# Recognition of a macro domain by a helical minibinder

The target was a macro domain-containing protein from an unclassified Gemmatimonadota bacterium, possibly one domain of a longer chain. The site lay along its amino-terminal strand, taking in neighboring strands, nearby loops and the carboxy-terminal helix.

Target sequence: MIFVVGGDLASAAADAVVRPATTTLDLIDPALRTLDAAAGPRFAEQRRLRQQLAPGAAVVTGAGDLTAEFVVHAVLGRSAETVTPDAVSNAVAAALWQCTQWHITTLACPAVGVPALTTAESADVILPIIREHMRNADHPTTVLVILSDPQDQETFTARLGQG

Starting binder, 65 residues: MKLSKKEKKEIKRKGKKSLIKFFEKLYKILKKNGIDISDEELNKLFKEGYDFLEALFKKIFEKID

This is the structural model for those sequences.
């Protein structure tokens, strides 16, 4: 099931949260700075890499002080300026396959790819990928799309009926 | 102080997880009985419950603290 709800990604009642990230797992979506802050001081160490990841990759780490147990980092590019729809598509697909491998039942997800993508572009890219994955895999069984802006919630909700 | 930050976090997690499980079961019952509900309609109902629980937890913690 896919649900679109309001609230804060940092306090989502999910087993894992998707975090859009750079190739070094740094913050790529400025609106999610509060997620990193809520994850606390040990989170930076938990996401330290020795090598850069490719755009379209995903990696699972601990979640620090977040409500969720895990963070699934969706690697979008070197910087916000390099983010493409293809990188978002591949990173979300990779994140969902990590959920299958880790037996993650409930996944919370933001509008992956913003602000480089619009909210509508993010929805058009990620919702088909989530649907296809959930048809073919047992995990996750539920994806919560967490959006603070009511207009963004409406944008995603309108697209739930298109598939 | 009656509840820790960790205990409040666990109460919220359990409540919201219960709502998710309820909707999973509800959906299976509706499908088994041939009741067609759109994903958009189901989401609107879920969102109302989710938002209500968030508001309810805030009120509960204010009264206990």

All structures and binding changes described here were computed, and none was measured in the laboratory. In each trial, a script made one or more replacements in the parent sequence, meaning the best binder up to that point, and the variant was compared with that parent.

## Trial 1: Lys12 to Asn, Lys16 to Gln, Leu42 to Glu, Asn43 to Tyr

Two replacements fell in each of the binder's two helices. The starting design had no reliable placement on the target, so the original residues had no assignable partners. For this variant, predicted binding deteriorated. It also lacked a dependable pose, leaving no contacts to explain the decline, and it was discarded.

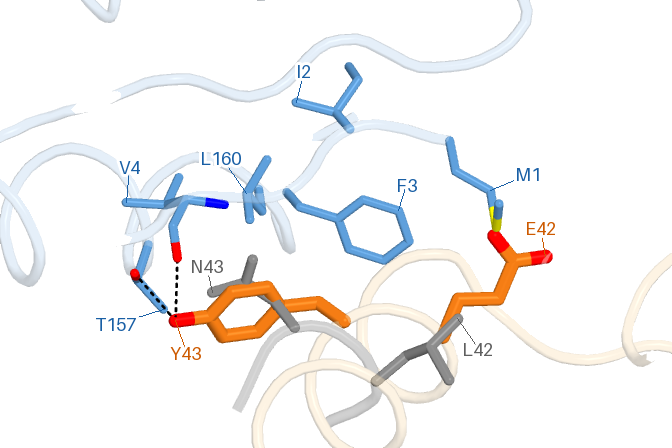
Asn43 to Tyr and Leu42 to Glu near target Met1, Phe3 and Leu160, with old side chains gray, new ones orange and target residues blue. Each close-up shows one of several predicted models, with close polar atoms joined by dashes; some don't hold up in repeat predictions, and the text doesn't count them.

## Trial 2: Lys12 to Leu, Lys16 to Val, Phe23 to Leu, Lys59 to Arg

Three replacements lay in the first helix and one in the second, again without known partners. Their effect on predicted binding was a large improvement, and the variant became the parent sequence.

A defined complex emerged. Val16 rested against the target's Ala13 and Leu23 against its Met1 and Phe3, while Leu12 and Arg59 made no consistent contact. Small or flexible hydrocarbon side chains plausibly suited these nonpolar surfaces, but no single replacement could be credited.

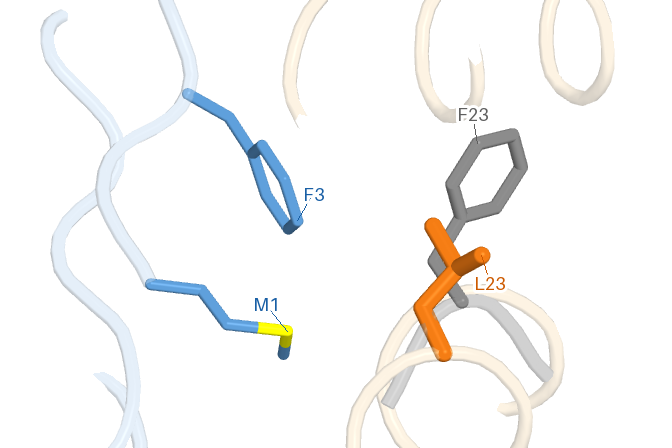
Phe23 to Leu beside target Met1 and Phe3.

## Trial 3: Ile20 to Glu

Ile20, in the first helix, lay against the target's strand residues Thr142 and Leu144. Glutamate yielded a binder predicted to be looser, and was not retained.

Glu20 hydrogen-bonded to Thr142 but lost Leu144. The binder also shifted: its Arg13 gave up hydrogen bonds to target Ala12, Ala14 and Thr67, while its Lys9 reached the backbone of target Asp65 and Leu66. The new bond at position 20 probably did not repay the cost of putting a charge beside a hydrophobic surface.

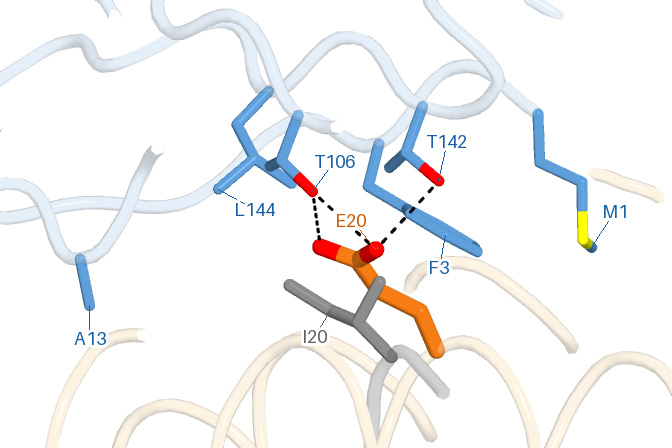
Ile20 to Glu near target Thr142 and Leu144.

## Trial 4: Asn43 to Gln

Asn43, in the second helix, hydrogen-bonded to the backbone of target Val4 and touched Phe3 and Leu160. With glutamine in its place, predicted affinity held, and the parent was kept. The longer amide preserved the hydrogen bond and the Leu160 contact while trading Phe3 for Val4, apparently an even exchange in this pose.

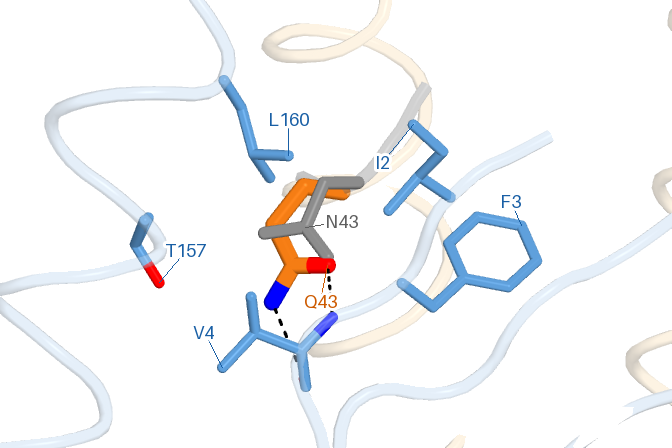
Asn43 to Gln near target Phe3, Val4 and Leu160.

## Trial 5: Arg13 to Met

Arg13, in the first helix, lay against target Ala13 and Thr67, hydrogen-bonding to Thr67 and the backbone of Ala12 and Ala14. With methionine, predicted binding went down, and the variant was set aside.

Met13 touched target Ala13, Ala14 and Thr67 but formed no hydrogen bonds. The pose moved, separating the binder's Ile20 from target Leu144 and its Leu23 from Met1, although Phe46 gained Leu144. A long side chain without hydrogen-bond donors seemed insufficient for these loops.

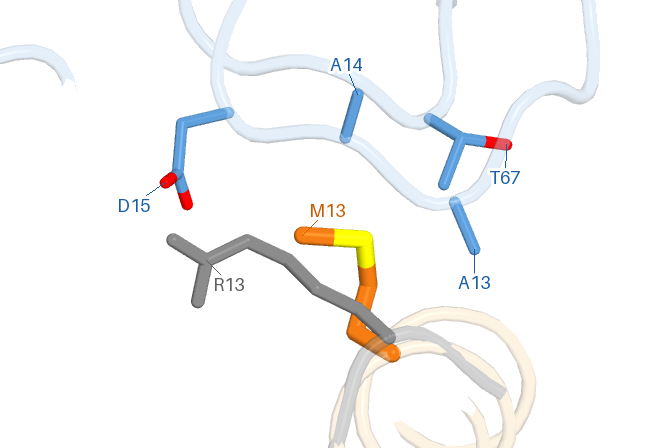
Arg13 to Met near target Ala13, Ala14 and Thr67, with the old binder laid onto the new pose.

## Trial 6: Leu42 to Gly

Leu42, in the second helix, covered the target's Met1 and Phe3. The glycine variant's predicted affinity decreased, so leucine stayed.

Gly42 only grazed Phe3, and the binder's neighboring Asn43 lost that ring too. A new hydrogen bond from binder Glu24 to target Thr142 did not compensate. Lost hydrophobic burial was the likely cause, perhaps compounded by glycine's poor helix propensity.

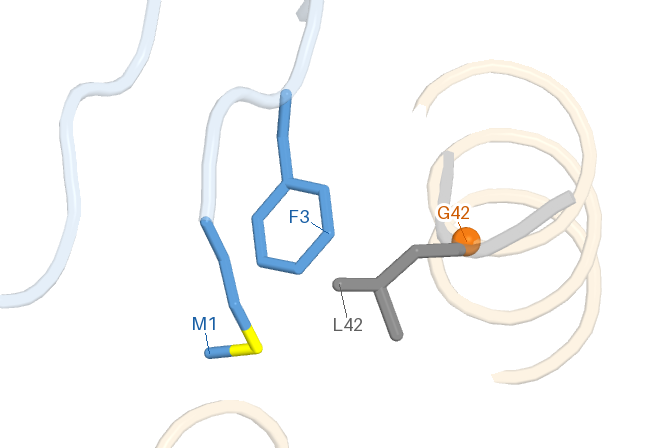
Leu42 to Gly beside target Met1 and Phe3.

## Trial 7: Arg13 to Pro

This replacement again removed the arginine that bonded to the target's Ala12, Ala14 and Thr67. For the proline variant, modelled binding deteriorated, and it was dropped.

Pro13 touched target Ala13 and Thr67 without hydrogen bonds. Farther away, binder Tyr50 gained target Val5, but a salt bridge between binder Asp39 and target Arg131 disappeared. Proline, like methionine, could not donate to the loops, and it may also have strained the helix.

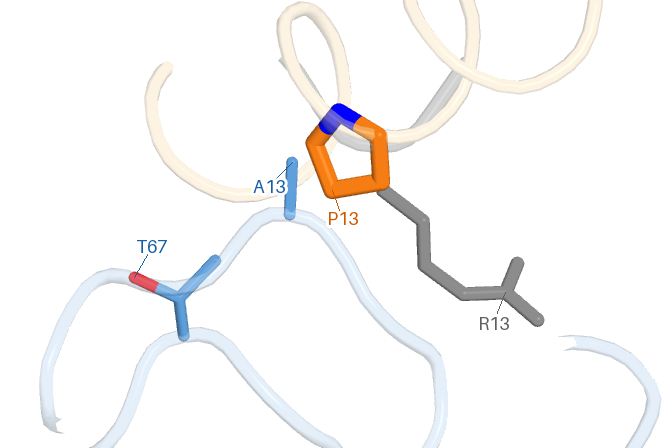
Arg13 to Pro near target Ala13 and Thr67, with the old binder laid onto the new pose.

## Trial 8: Arg13 to Phe

An aromatic ring took the place of the same hydrogen-bonding arginine. The effect on predicted binding, judged against the parent sequence, was a large reduction. The variant had no trustworthy pose and was discarded. Besides lacking donors, the rigid ring may have been hard to accommodate between the target's loops.

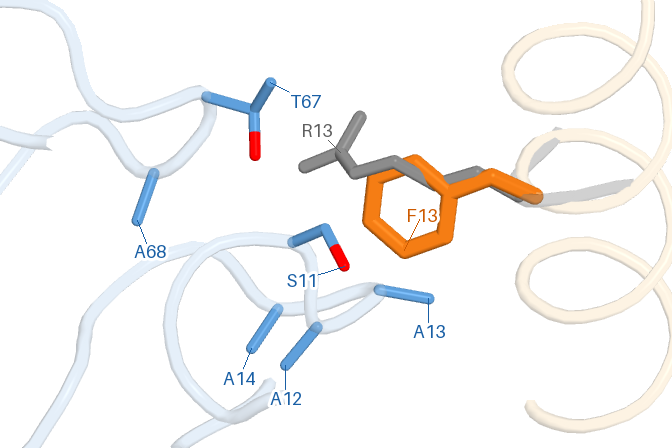
Arg13 to Phe near target Ala12, Ala13, Ala14 and Thr67, with the variant laid onto the earlier design's pose.

## Trial 9: Lys44 to Arg

Lys44, in the second helix, had no persistent partner on the target. Arginine yielded a binder predicted to be tighter, which became the parent sequence.

Arg44 had no persistent partner either, but the pose shifted. Binder Lys9 now hydrogen-bonded to the backbone of target Asp65 and Leu66, while Arg13 exchanged its earlier bonds for one to the Thr67 backbone. A similar shift had accompanied the decline in trial 3, so the contacts did not clearly explain the gain.

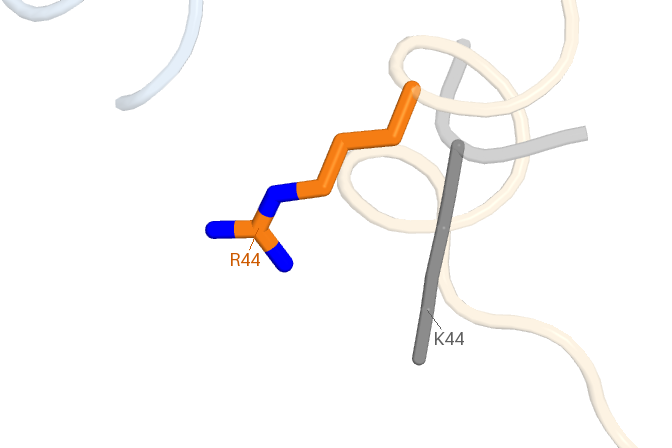
Lys44 to Arg, with no target residue close enough to be drawn.

## Trial 10: Glu10 to Lys, Arg13 to Phe, Val16 to Ile, Ser18 to Asp

In the first helix, Glu10 and Ser18 had no regular partners. Arg13 touched target Ala13 and Ala14 and bonded to the Thr67 backbone, while Val16 brushed Ala13 and Leu144. With these four replacements, predicted affinity fell sharply, and none was kept.

Phe13 and Ile16 both lay on target Ala13, Lys10 grazed Thr67, and Asp18 remained free. The hydrogen bonds from binder positions 9 and 13 to the loop vanished. Trial 8 made Phe13 the leading suspect, though the others may have contributed.

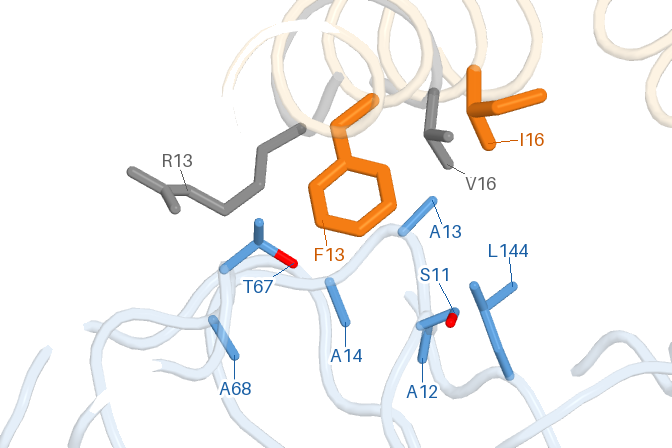
Arg13 to Phe and Val16 to Ile near target Ala13, Thr67 and Leu144.

## Trial 11: Asn43 to Gln

In the parent carrying Arg44, Asn43 bonded to the target's Val4 backbone and touched Val4 and Leu160. With glutamine, predicted binding went down steeply, and the variant was rejected.

Gln43 kept those contacts, but the pose shifted back: binder Lys9 left target Asp65 and Leu66, and Arg13 resumed its earlier bonds. The extra methylene, tolerated in trial 4, may have fitted poorly in the newer pose.

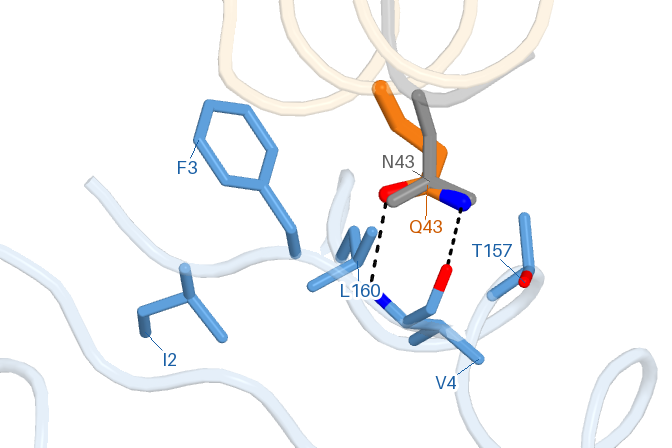
Asn43 to Gln near target Val4 and Leu160.

## Trial 12: Asn43 to Ser

The same asparagine, lying against target Val4 and Leu160, was shortened. The serine variant's predicted affinity increased, and it became the parent sequence.

Ser43 kept the bond to the Val4 backbone and touched Phe3. The binder's Arg44 now formed a salt bridge with target Glu154 and lay against Thr157, although its Lys47 lost a hydrogen bond to Gln153. The smaller side chain probably let the helix settle against the target while still satisfying the strand backbone.

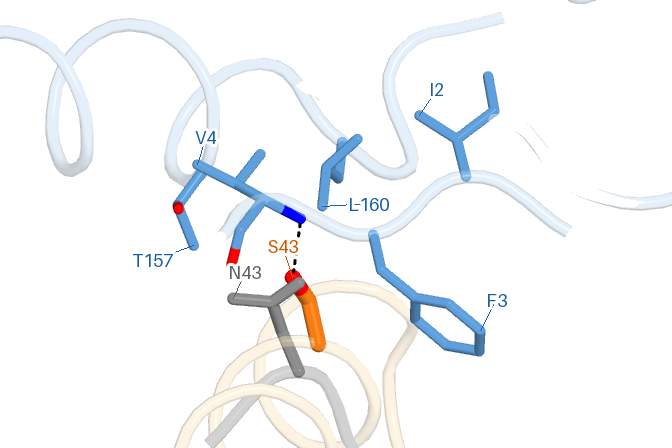
Asn43 to Ser near target Phe3, Val4 and Thr157.

## Trial 13: Glu24 to Phe

Glu24, in the first helix, touched the target's Met1. For the phenylalanine variant, predicted binding persisted essentially unchanged, and glutamate was kept. The ring reached only the same methionine, suggesting a peripheral position with little more surface to bury.

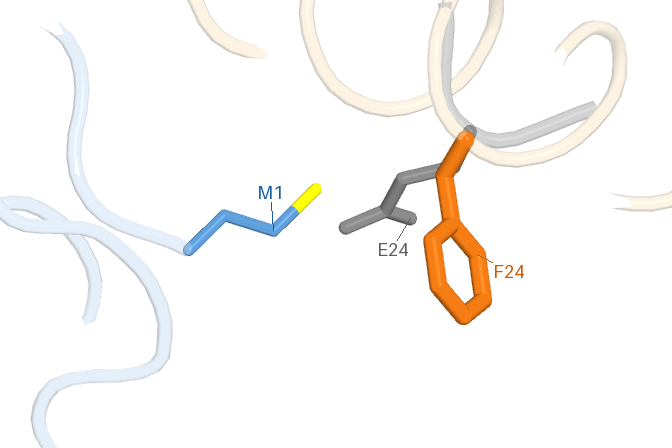
Glu24 to Phe beside target Met1.

## Trial 14: Leu42 to Phe

Leu42 still sat on the target's Met1 and Phe3. The effect of phenylalanine on predicted binding was a large reduction, and it was not adopted.

Phe42 touched the same two residues, so the partners alone did not explain the loss. Together with the glycine result, this suggested a space suited to leucine, underfilled by glycine and awkward for a broad ring.

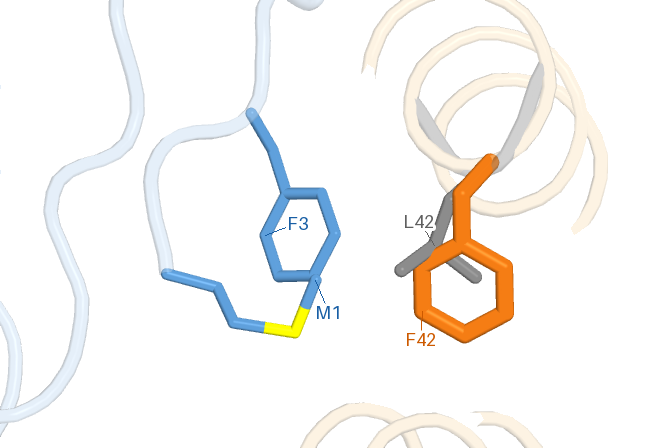
Leu42 to Phe beside target Met1 and Phe3.

## Trial 15: Ser4 to Thr

Ser4, in the binder's amino-terminal loop, made no lasting contact. Threonine yielded a binder predicted to be equivalent to the parent, which stayed in place. The new residue also remained off the target, as might be expected for a conservative change outside the interface.

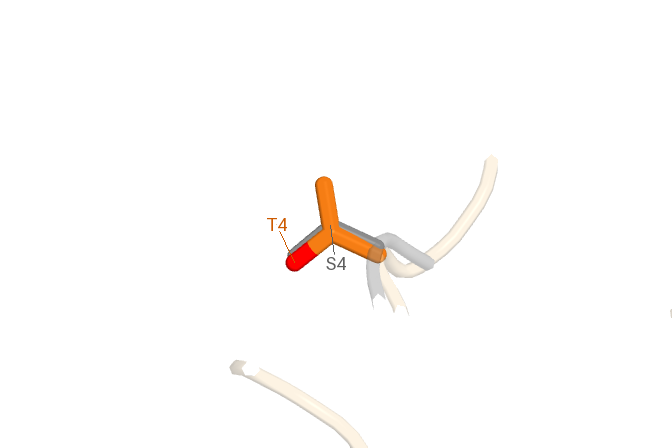
Ser4 to Thr, with no target residue close enough to be drawn.

## Trial 16: Ile20 to Leu, Glu40 to Lys, Phe46 to Trp, Lys47 to Met

Ile20 touched target Thr142. In the second helix, Glu40 touched target Thr157, Lys47 touched Val5, and Phe46 spanned Phe3, Val5 and Leu144. When all four were replaced, predicted affinity fell greatly, and the variant was discarded.

No credible pose remained. Tryptophan may have overfilled the hydrophobic patch beneath position 46, but its effect could not be separated from the other three.

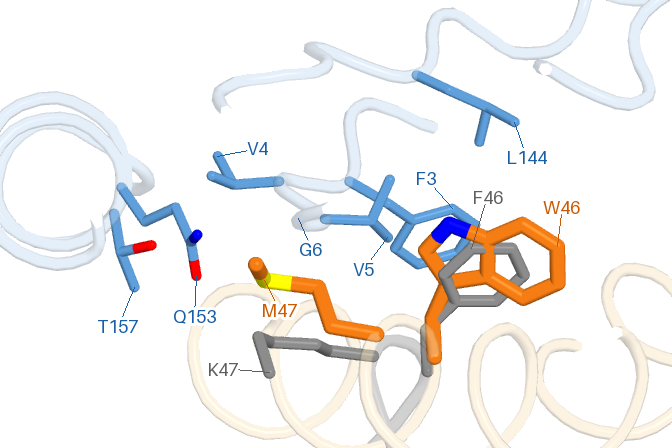
Phe46 to Trp and Lys47 to Met near target Phe3, Val5 and Leu144, with the variant laid onto the earlier design's pose.

## Trial 17: Leu12 to Lys

Leu12, in the first helix, now lay against target Thr67. When the original lysine was restored, predicted binding stayed about level, and the parent was retained. Lys12 made the same contact, presumably through its methylene groups, so leucine appeared dispensable in this background.

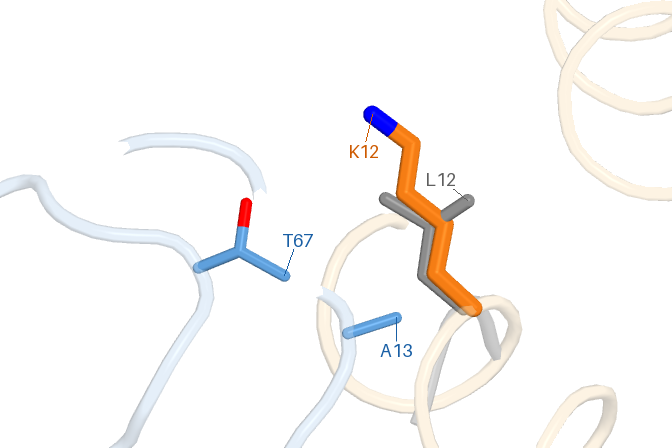
Leu12 to Lys near target Ala13 and Thr67.

## Trial 18: Lys9 to Asn, Arg13 to Lys, Asp39 to Ile, Leu42 to Phe

Lys9 bonded to the backbone of target Asp65 and Leu66, while Arg13 bonded to the Thr67 backbone and formed a salt bridge with Glu69. Asp39 touched target Leu160, and Leu42 covered Met1 and Phe3. The variant's predicted affinity decreased markedly, and it was not carried forward.

Asn9 bonded to target Thr67 instead, and Lys13 turned to Asp15 and the Ala14 backbone. Ile39 and Phe42 kept their predecessors' partners. Phe42 alone had produced a large decline in this parent, so the rearranged loop contacts could not be blamed with any certainty.

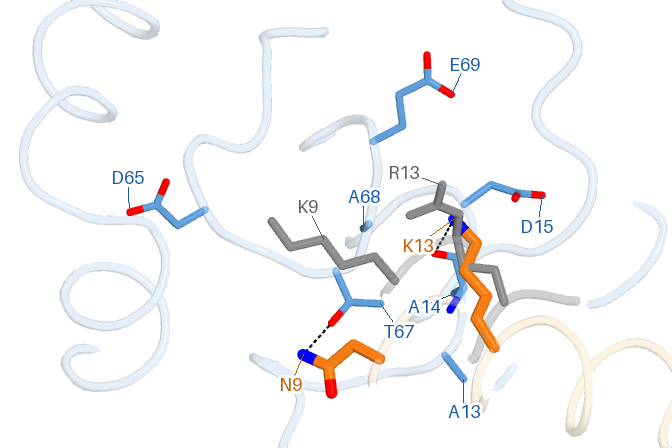
Arg13 to Lys and Lys9 to Asn near target Asp15, Asp65, Thr67 and Glu69.

## Trial 19: Leu12 to Gln

Leu12's only partner was target Thr67. For the glutamine variant, modelled binding persisted much as before, and leucine was kept. Gln12 also rested on Thr67, suggesting that this contact accepted nonpolar, charged and neutral polar side chains alike.

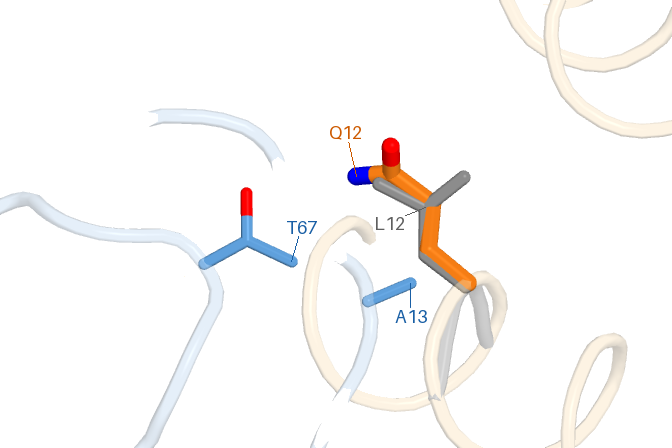
Leu12 to Gln near target Ala13 and Thr67.

## The resulting complex

The best design was that of trial 12, combining Lys12 to Leu, Lys16 to Val, Phe23 to Leu, Asn43 to Ser, Lys44 to Arg and Lys59 to Arg. It had a confidently modelled interface and was predicted to bind far better than the start.

Final binder: MKLSKKEKKEILRKGVKSLIKFLEKLYKILKKNGIDISDEELSRLFKEGYDFLEALFKRIFEKID

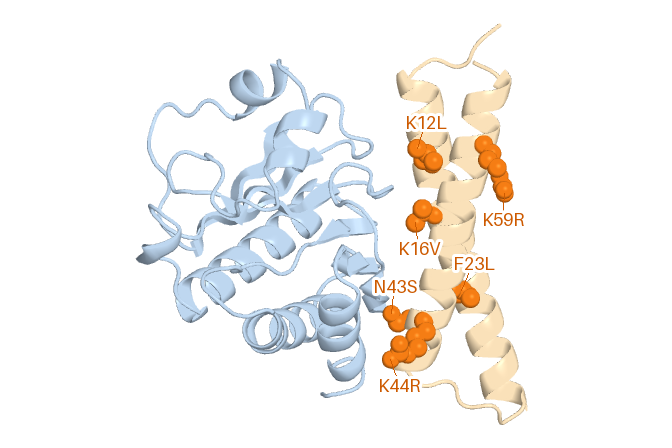
The whole final complex, with the target pale blue, the binder pale orange and side chains differing from the start as orange spheres.

## What the target asked of a binder

The predictions favored fitted hydrophobic side chains over the target's strands. Binder Leu42 covered Met1 and Phe3, and both glycine and phenylalanine fared worse there. Ile20, beside target Thr142, was preferred to glutamate. Binder Phe46 spanned target Phe3, Val5 and Leu144, with Tyr50 on Val5 and Val16 on Ala13, although these three positions were never varied alone.

At the target's loops, the predictions favored long, positively charged hydrogen-bond donors. Binder Arg13 engaged Thr67 and Glu69, and methionine, proline and especially phenylalanine were residues to avoid there. Binder Lys9 reached the backbone of target Asp65 and Leu66, and Lys17 paired with Asp15, though neither was tested in isolation.

Beside the target's Val4 backbone, they favored a small hydrogen-bonding residue at binder position 43, with serine best and glutamine a risk. Next to it, Arg44 paired with target Glu154. Binder positions 4, 12 and 24 tolerated the replacements tried, and extra bulk at the rim brought no predicted gain.